# Substitutions in a nanobody against a winged helix DNA-binding domain-containing protein

Target, a winged helix DNA-binding domain-containing protein: MSEDGFDLIIHAPNRLKICALLDSVERAEFGVVQERLGVSASVLSKHVGVLMDAGYVRQDKAVRDTRQRVWLLLTSAGREAYRGHVAALHEIVAQASEPAVGGGDA

Starting nanobody: QVQLVETGGGLVQPGGSLRLSCTASGFTFEYSIMYWVRQAPGKGLEWLSGIYGDTGYTSYARSVKGRFTISRDNAKNTLYLQMNSLQPDDTAVYFCVKLDEDEDGDSPSRYWGQGTQVTVSS

This is the structural model for those sequences.
Amino acid sequence: MSEDGFDLIIHAPNRLKICALLDSVERAEFGVVQERLGVSASVLSKHVGVLMDAGYVRQDKAVRDTRQRVWLLLTSAGREAYRGHVAALHEIVAQASEPAVGGGDA
Amino acid sequence: QVQLVETGGGLVQPGGSLRLSCTASGFTFEYSIMYWVRQAPGKGLEWLSGIYGDTGYTSYARSVKGRFTISRDNAKNTLYLQMNSLQPDDTAVYFCVKLDEDEDGDSPSRYWGQGTQVTVSS
């Protein structure tokens, strides 16, 4: 059950960080995400492309201060997949850190 | 020289079935992460299903789970999408996609086929 949510697309260091950042907001500017990850624009763009191909992230382009800005958002499918992946990771870590179960199966 | 060629599209009646094929060359097929995505007229890309690495783990979008089945034949370097219970809103161009990345995940690459048209109409 817990491994059912494990998502190999999201389980890459940079893509996990992207999803984590986007889960906390409705949207974020590409440049803000880039700065937080500490990667080149090319590297971020490739990871965003992988997440977009999976339907997990959408990008919107809009003009701000006479410049075109790119905004990144998790889709509802992406948010569900990310949170499912995090839950799967928590289950794995919790089982490894606890003594043998003595009762209270649920 | 990665090449992906989709075949098997066509016109079907609502409720019908099709099996799409994606024949691959230029890479080690059985260790690859591969997906099917589609694009309906005037709409964005919709990821449908993927098969991941040498584990063969599969995943499905909610919109197609139970109707579509992804599979592969490593001896033929071919990825399949079996599509059942097709409805008019399944009409789209269907693409096969290969995801390449190193272990660090620093520089992922995507390779696309040319697509195959599926039309569901009475």
């Amino acid at each position: 059950m817990s491994e059912d949510g494990f998502d190999l697309i999201i389980h890459a260091p940079n893509r996990l960080k992207i999803c984590a950042l986007l889960d906390s907001v409705e949207r974020a500017e590409f440049g803000v995400v880039q700065e937080r990850l500490g990667v080149s624009a090319s590297v971020l763009s490739k990871h965003v492309g992988v997440l977009m191909d999976a339907g997990y992230v959408r990008q919107d382009k809009a003009v701000r201060d006479t410049r075109q800005r790119v905004w990144l958002l998790l889709t509802s499918a992406g948010r569900e997949a990310y949170r499912g992946h995090v839950a799967a990771l928590h289950e794995i870590v919790a089982q490894a850190s606890e003594p043998a179960v003595g009762g209270g199966d649920a | 020289q990665v090449q992906l060629v989709e075949t098997g599209g066509g016109l079907v009646q609502p409720g019908g079935s099709l099996r799409l094929s994606c024949t691959a060359s230029g890479f080690t097929f059985e260790y690859s992460i591969m997906y099917w995505v589609r694009q309906a007229p005037g709409k964005g890309l919709e990821w449908l299903s993927g098969i991941y690495g040498d584990t063969g783990y599969t995943s499905y979008a909610r919109s197609v789970k139970g109707r579509f089945t992804i599979s592969r034949d490593n001896a033929k370097n071919t990825l399949y999408l079996q599509m059942n219970s097709l409805q008019p809103d399944d009409t789209a161009v269907y693409f096969c996609v290969k995801l390449d990345e190193d272990e660090d995940g620093d520089s992922p690459s995507r390779y696309w086929g040319q697509g195959t048209q599926v039309t569901v109409s009475s």

The site combines a helical face of the target, running from V43 to A54, with an N-terminal loop that carries the hydrophobic F6, L8 and I9. Nearby target helices contribute N14, R15 and E80. The nanobody meets the helical face largely through CDR3 and the loop through CDR1 and CDR2, with further contacts from its framework.

Residues are numbered sequentially along each chain, not by an antibody scheme. All structures and effects described here are computed predictions, judged at the interface, and none is measured.

## Step 1: L99->A

In CDR3, L99 rests against V50 on the target helix. Shortening it to alanine is predicted to be very harmful, and the starting design remains the running best. The variant has no reliable placement on the target. A methyl group probably cannot reach far enough to cover the hydrophobic valine.

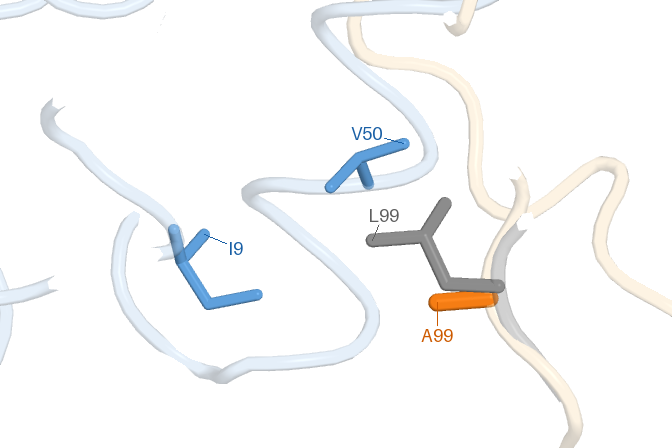
L99->A laid onto the earlier design's pose, with the old side chain gray, the new one orange and target residues I9 and V50 blue. The close-ups each come from a single predicted structure, whose polar contacts are dashed; the text counts only contacts that most of the models share.

## Step 2: S109->T

S109, also in CDR3, makes no lasting contact with the target. Threonine is predicted to be harmless but brings no gain, so it is not carried forward. It likewise stays clear of the target, which may explain why the extra methyl group is tolerated. Elsewhere, nanobody Y57 gains contacts with target E3 and F6.

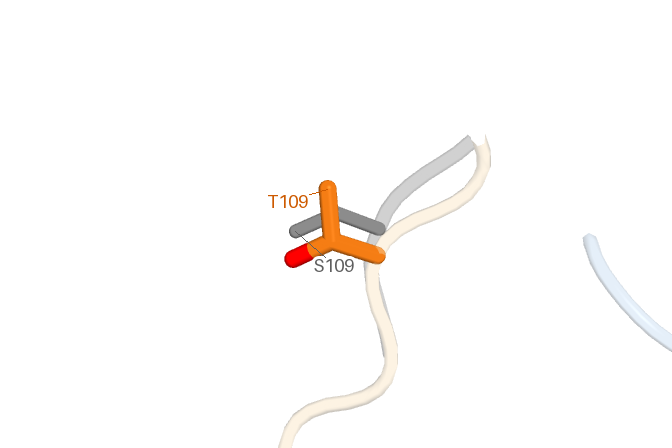
S109->T, with no target residue near enough to be drawn.

## Step 3: E101->A

CDR3 residue E101 forms a salt bridge with target R15. The change to alanine is predicted to be strongly harmful and is dropped. No dependable complex emerges, plausibly because alanine leaves the arginine without its negatively charged partner.

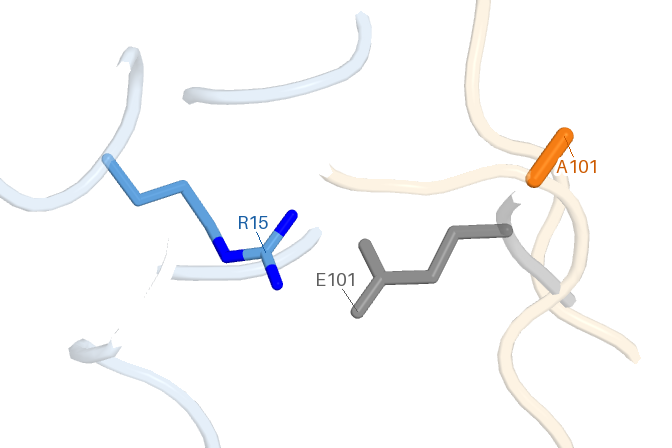
E101->A beside target R15.

## Step 4: G105->D

G105 in CDR3 hydrogen-bonds through its backbone to target H47. Aspartate is predicted to be helpful here, and this variant becomes the running best. D105 no longer makes that bond and only grazes target V43, while nanobody Y57 picks up a contact with target E3. These contacts do not readily explain the gain, though replacing a flexible glycine may restrict the shape of the loop.

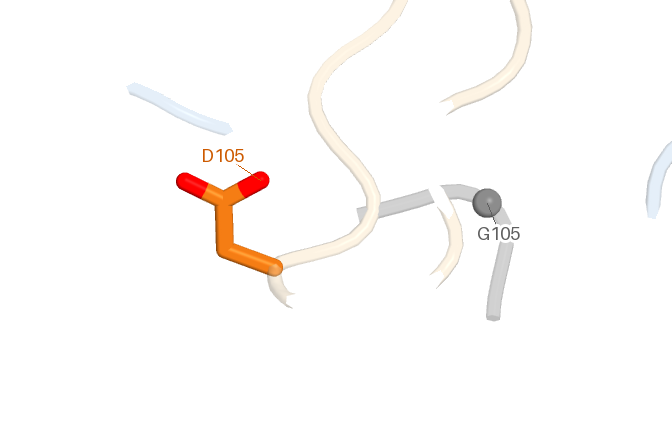
G105->D, with the old binder laid onto the new pose and no target residue close enough to draw.

## Step 5: Y57->R

Y57 in CDR2 lies against target S2, E3 and F6 and hydrogen-bonds to the backbone of E3. The substitution is predicted to be harmless, with no real benefit, and tyrosine stays. R57 just brushes target F6, and nanobody K65 comes into contact with target D4. The tyrosine's contacts with the target's N-terminus thus appear dispensable.

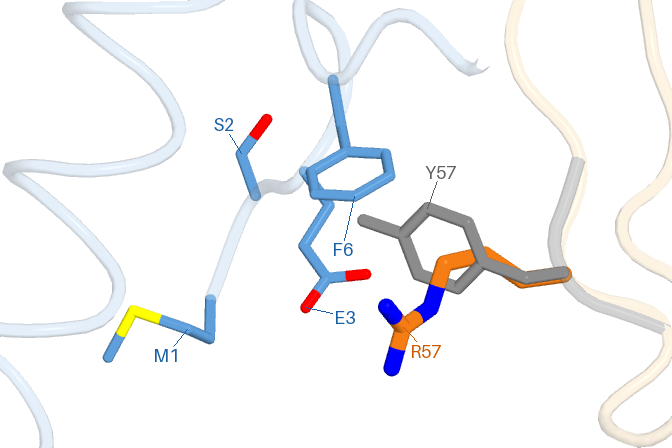
Y57->R with target M1, S2, E3 and F6.

## Step 6: E30->S, T55->G and D104->N

This step changes E30 in CDR1, T55 in CDR2 and D104 in CDR3, none of which touches the target consistently. Together the substitutions are predicted to be very helpful, and all three enter the running best.

The new residues make no persistent contact either, and nanobody Y57 loses its contact with target E3. In this design, however, nanobody D105 lies against target P13 and N14 and hydrogen-bonds to N14 and H47. Removing two negative charges might ease repulsion from the target's acidic residues, or the loops might settle differently. The effect seems indirect, and no single substitution can be credited.

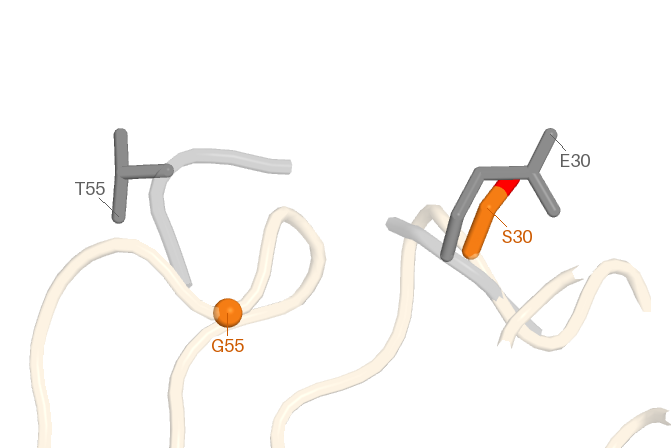
T55->G and E30->S, with the old binder laid onto the new pose and no target residue within drawing range.

## Step 7: Y35->M, D105->Y and P108->E

Y35 in CDR1 touches target I9. In CDR3, D105 engages target P13, N14 and H47, and P108 sits against K46, H47 and V50 on the target helix. The combination is predicted to be severely harmful and is not kept.

The variant cannot be placed with confidence. It removes an aromatic ring, puts a bulky residue at a polar contact and replaces a rigid proline with a charged side chain. Any of these could contribute.

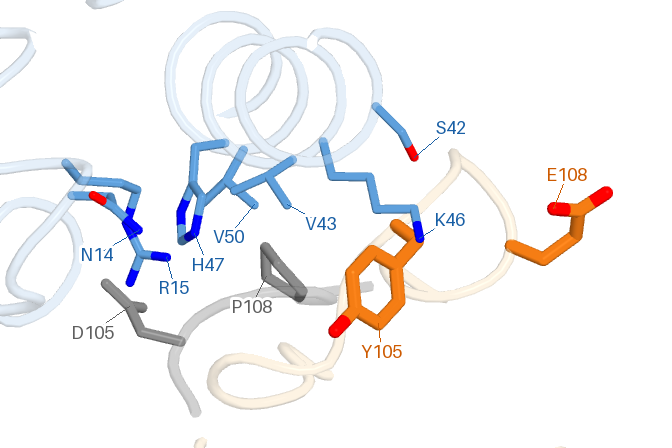
D105->Y and P108->E laid onto the earlier design's pose, with target N14, R15, S42, V43, K46, H47 and V50.

## Step 8: D105->G

This substitution restores the starting glycine in CDR3, where D105 contacts target P13 and N14, bonding to N14 through both side chain and backbone and to H47 through its backbone. The reversal is predicted to be harmful, so aspartate is retained.

G105 keeps only the backbone bond to target H47, and nanobody Y57 loses a contact with target M1. The missing bonds to N14 may matter, but aspartate is also favored in step 4 without them, so loop shape could be the common cause.

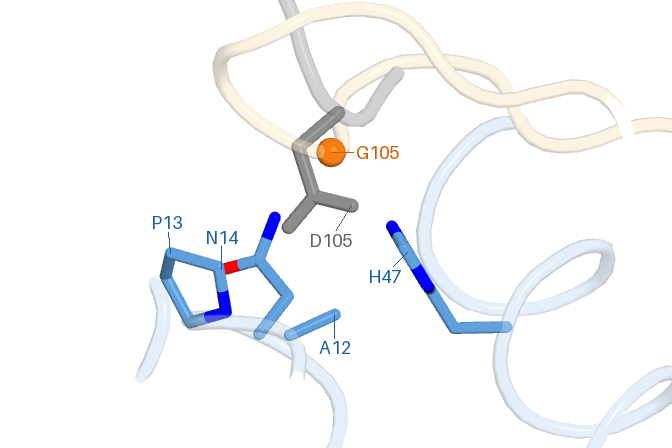
D105->G with target A12, P13, N14 and H47.

## Step 9: E101->A

Nanobody E101 still pairs with target R15 in the running best. Alanine is again predicted to be very harmful, and glutamate stays. As before, no trustworthy arrangement of the two chains results, which suggests that the intervening gains cannot make up for this salt bridge.

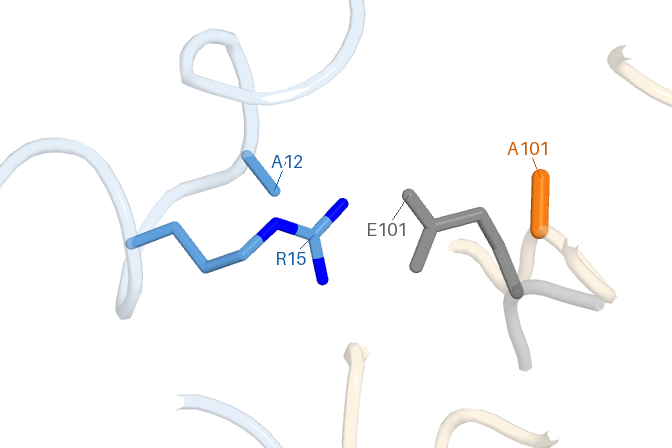
E101->A with target A12 and R15.

## Step 10: Y57->R

Nanobody Y57 now lies against target M1, S2 and F6, without its earlier hydrogen bond to the target backbone. In this background arginine is predicted to be helpful, and it joins the running best.

R57 holds no lasting contact with the target, so its own interactions do not explain the improvement. The same substitution is neutral in step 5, and the two backgrounds differ only by the substitutions of step 6. Those may leave the tyrosine with less to contribute.

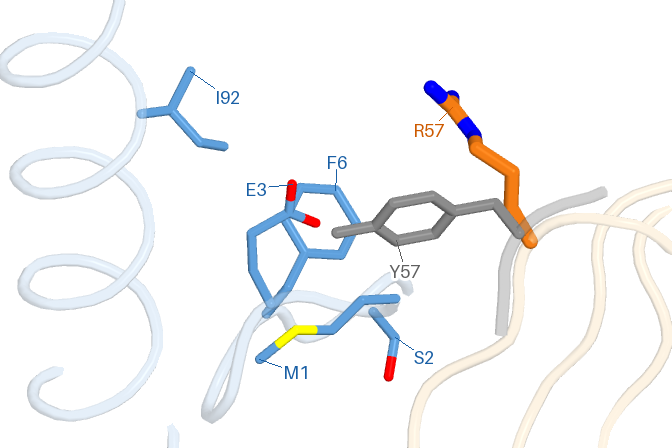
Y57->R with target M1, S2, E3, F6 and I92.

## Step 11: Y35->D

The CDR1 residue Y35 leans on I9 in the target's N-terminal loop. Aspartate at this position is predicted to be highly harmful and is discarded. The modelled complex is too uncertain to show new contacts. A short, charged side chain is probably a poor neighbor for isoleucine, since it offers little nonpolar surface and is costly to shield from water.

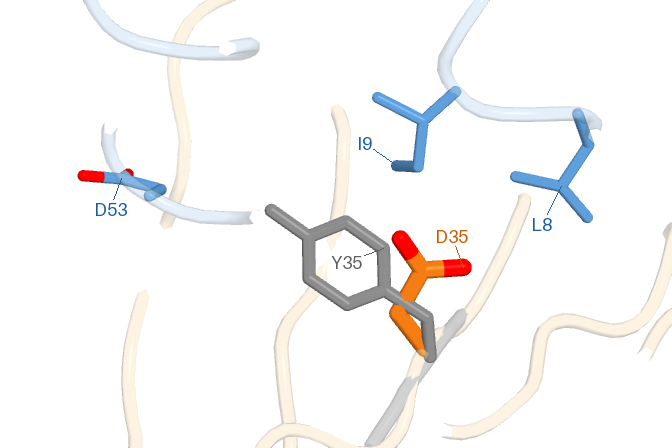
Y35->D laid onto the earlier design's pose, with target L8, I9 and D53.

## Step 12: R110->W

R110 in CDR3 lies along target G49 and V50, hydrogen-bonds to the G49 backbone and forms a salt bridge with target D53. Exchanging it for tryptophan is predicted to be very harmful, leaving the running best unchanged.

The variant finds no well-defined position on the target. Arginine combines a flexible stem that can follow the helix surface with a positive tip. A rigid, neutral indole cannot supply the charge and may also fit poorly.

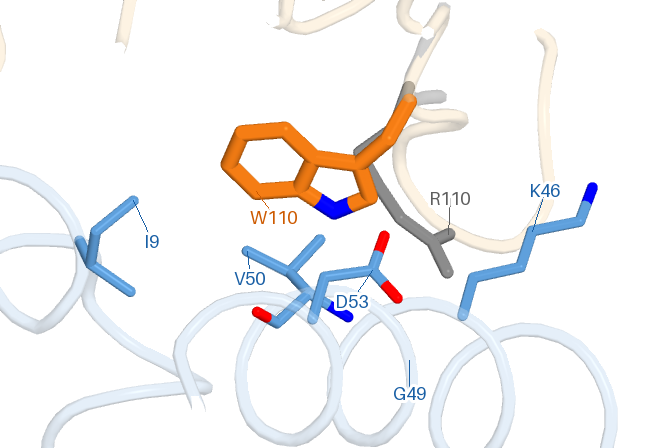
R110->W laid onto the earlier design's pose, with target I9, K46, G49, V50 and D53.

## Step 13: I33->L, Y52->T and S107->Y

I33 in CDR1 touches target L8, Y52 in CDR2 covers target F6 and L8, and S107 in CDR3 hydrogen-bonds to target K46. This set is predicted to be strongly harmful, and none of it is carried forward.

L33 loses its hold on L8, T52 reaches L8 but not F6, and Y107 rests against K46 without the hydrogen bond. Framework W112 also loses its hydrogen bond to target D53. Both the loop and helix contacts appear to suffer, and the individual effects cannot be separated.

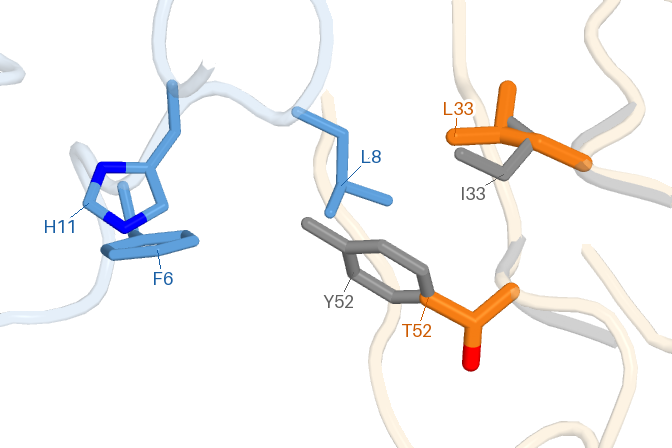
Y52->T and I33->L with target F6, L8 and H11.

## Step 14: E101->Y, D106->V and P108->I

All three positions lie in CDR3. E101 pairs with target R15, D106 hydrogen-bonds to target N14 and H47 while touching V43 and H47, and P108 meets target K46, H47 and V50. The more hydrophobic trio is predicted to be very harmful and is set aside.

No reliable complex is obtained. Losing the E101 salt bridge could be enough, judging from the alanine variants, so this step says little about the other two positions on their own.

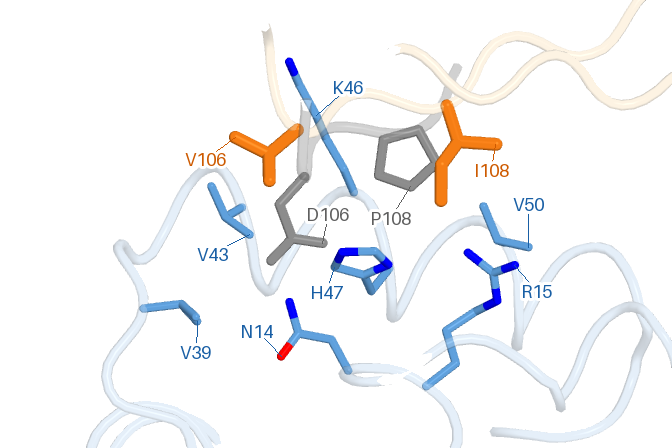
P108->I and D106->V with target N14, R15, V39, V43, K46, H47 and V50.

## Step 15: S107->T

S107 in CDR3 hydrogen-bonds to target K46, and threonine keeps the hydroxyl while adding a methyl group. The substitution is predicted to be severely harmful, so serine remains. T107 makes only marginal contact with K46, and the hydrogen bond is gone. The branched side chain may keep the hydroxyl from pointing toward the lysine; tyrosine in step 13 also has a hydroxyl yet loses this bond.

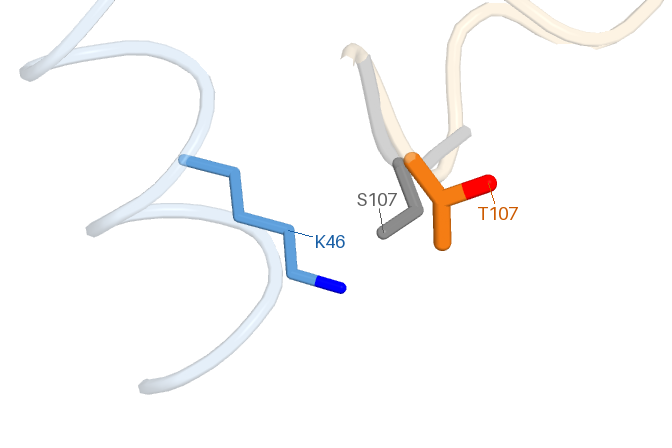
S107->T beside target K46.

## Step 16: Y52->M

Y52 in CDR2 sits against F6 and L8 in the target loop. Methionine is predicted to be very harmful and is not adopted. The variant's placement is uncertain, so its contacts cannot be read. Hydrophobicity alone seems insufficient, and the broad, rigid ring probably covers these two residues better than a flexible chain does.

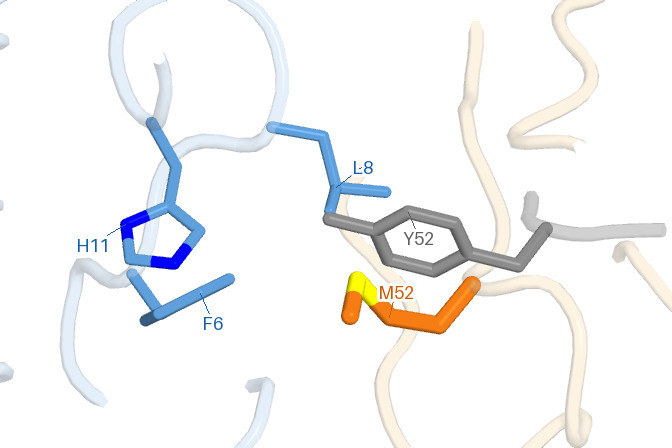
Y52->M with target F6, L8 and H11.

## The final design: E30->S, T55->G, Y57->R, D104->N and G105->D

The best design overall is the one from step 10: QVQLVETGGGLVQPGGSLRLSCTASGFTFSYSIMYWVRQAPGKGLEWLSGIYGDGGRTSYARSVKGRFTISRDNAKNTLYLQMNSLQPDDTAVYFCVKLDEDENDDSPSRYWGQGTQVTVSS

It combines the substitutions of steps 4, 6 and 10, ranks far above the start and has a confidently predicted interface.

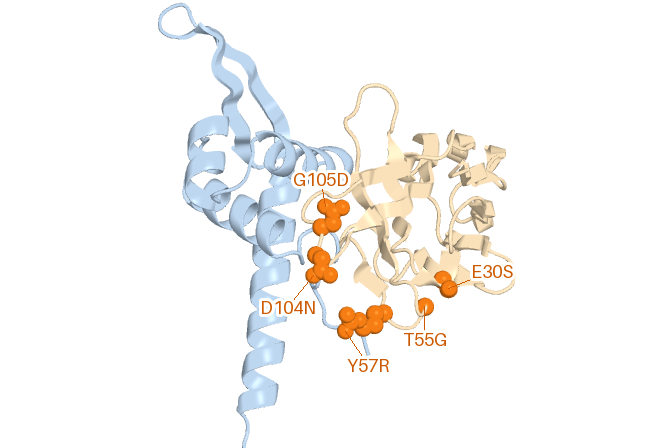
The whole final complex, with the target pale blue, the nanobody pale orange and the side chains that differ from the start as orange spheres.

## What this target wants from a binder

The predictions favor a CDR3 that matches the target's helices closely: an acidic E101 for R15, a hydrophobic L99 for V50, a small hydroxyl-bearing S107 for K46 and a long, positive R110 for G49, V50 and D53. On the target loop they favor aromatic side chains, with nanobody Y35 against I9 and Y52 against F6 and L8. Every single substitution tried at these six positions is predicted to be very harmful.

Nanobody I33, D106 and P108 also contact the target, but are changed only in combinations. Further modelled contacts remain untested, including those of nanobody L45, W47, S59 and W112, and the salt bridges from R62 to target E80 and from K65 to target D4.

The predicted gains come from positions with no steady contact in the final complex: aspartate at 105, the joint changes at 30, 55 and 104, and arginine at 57 once those are present. The predictions therefore favor varying such peripheral positions while preserving the central contacts. They argue against breaking the charge pairs with target R15 and D53, putting a charge beside target I9, shrinking L99, or treating swaps such as S107->T and Y52->M as safe.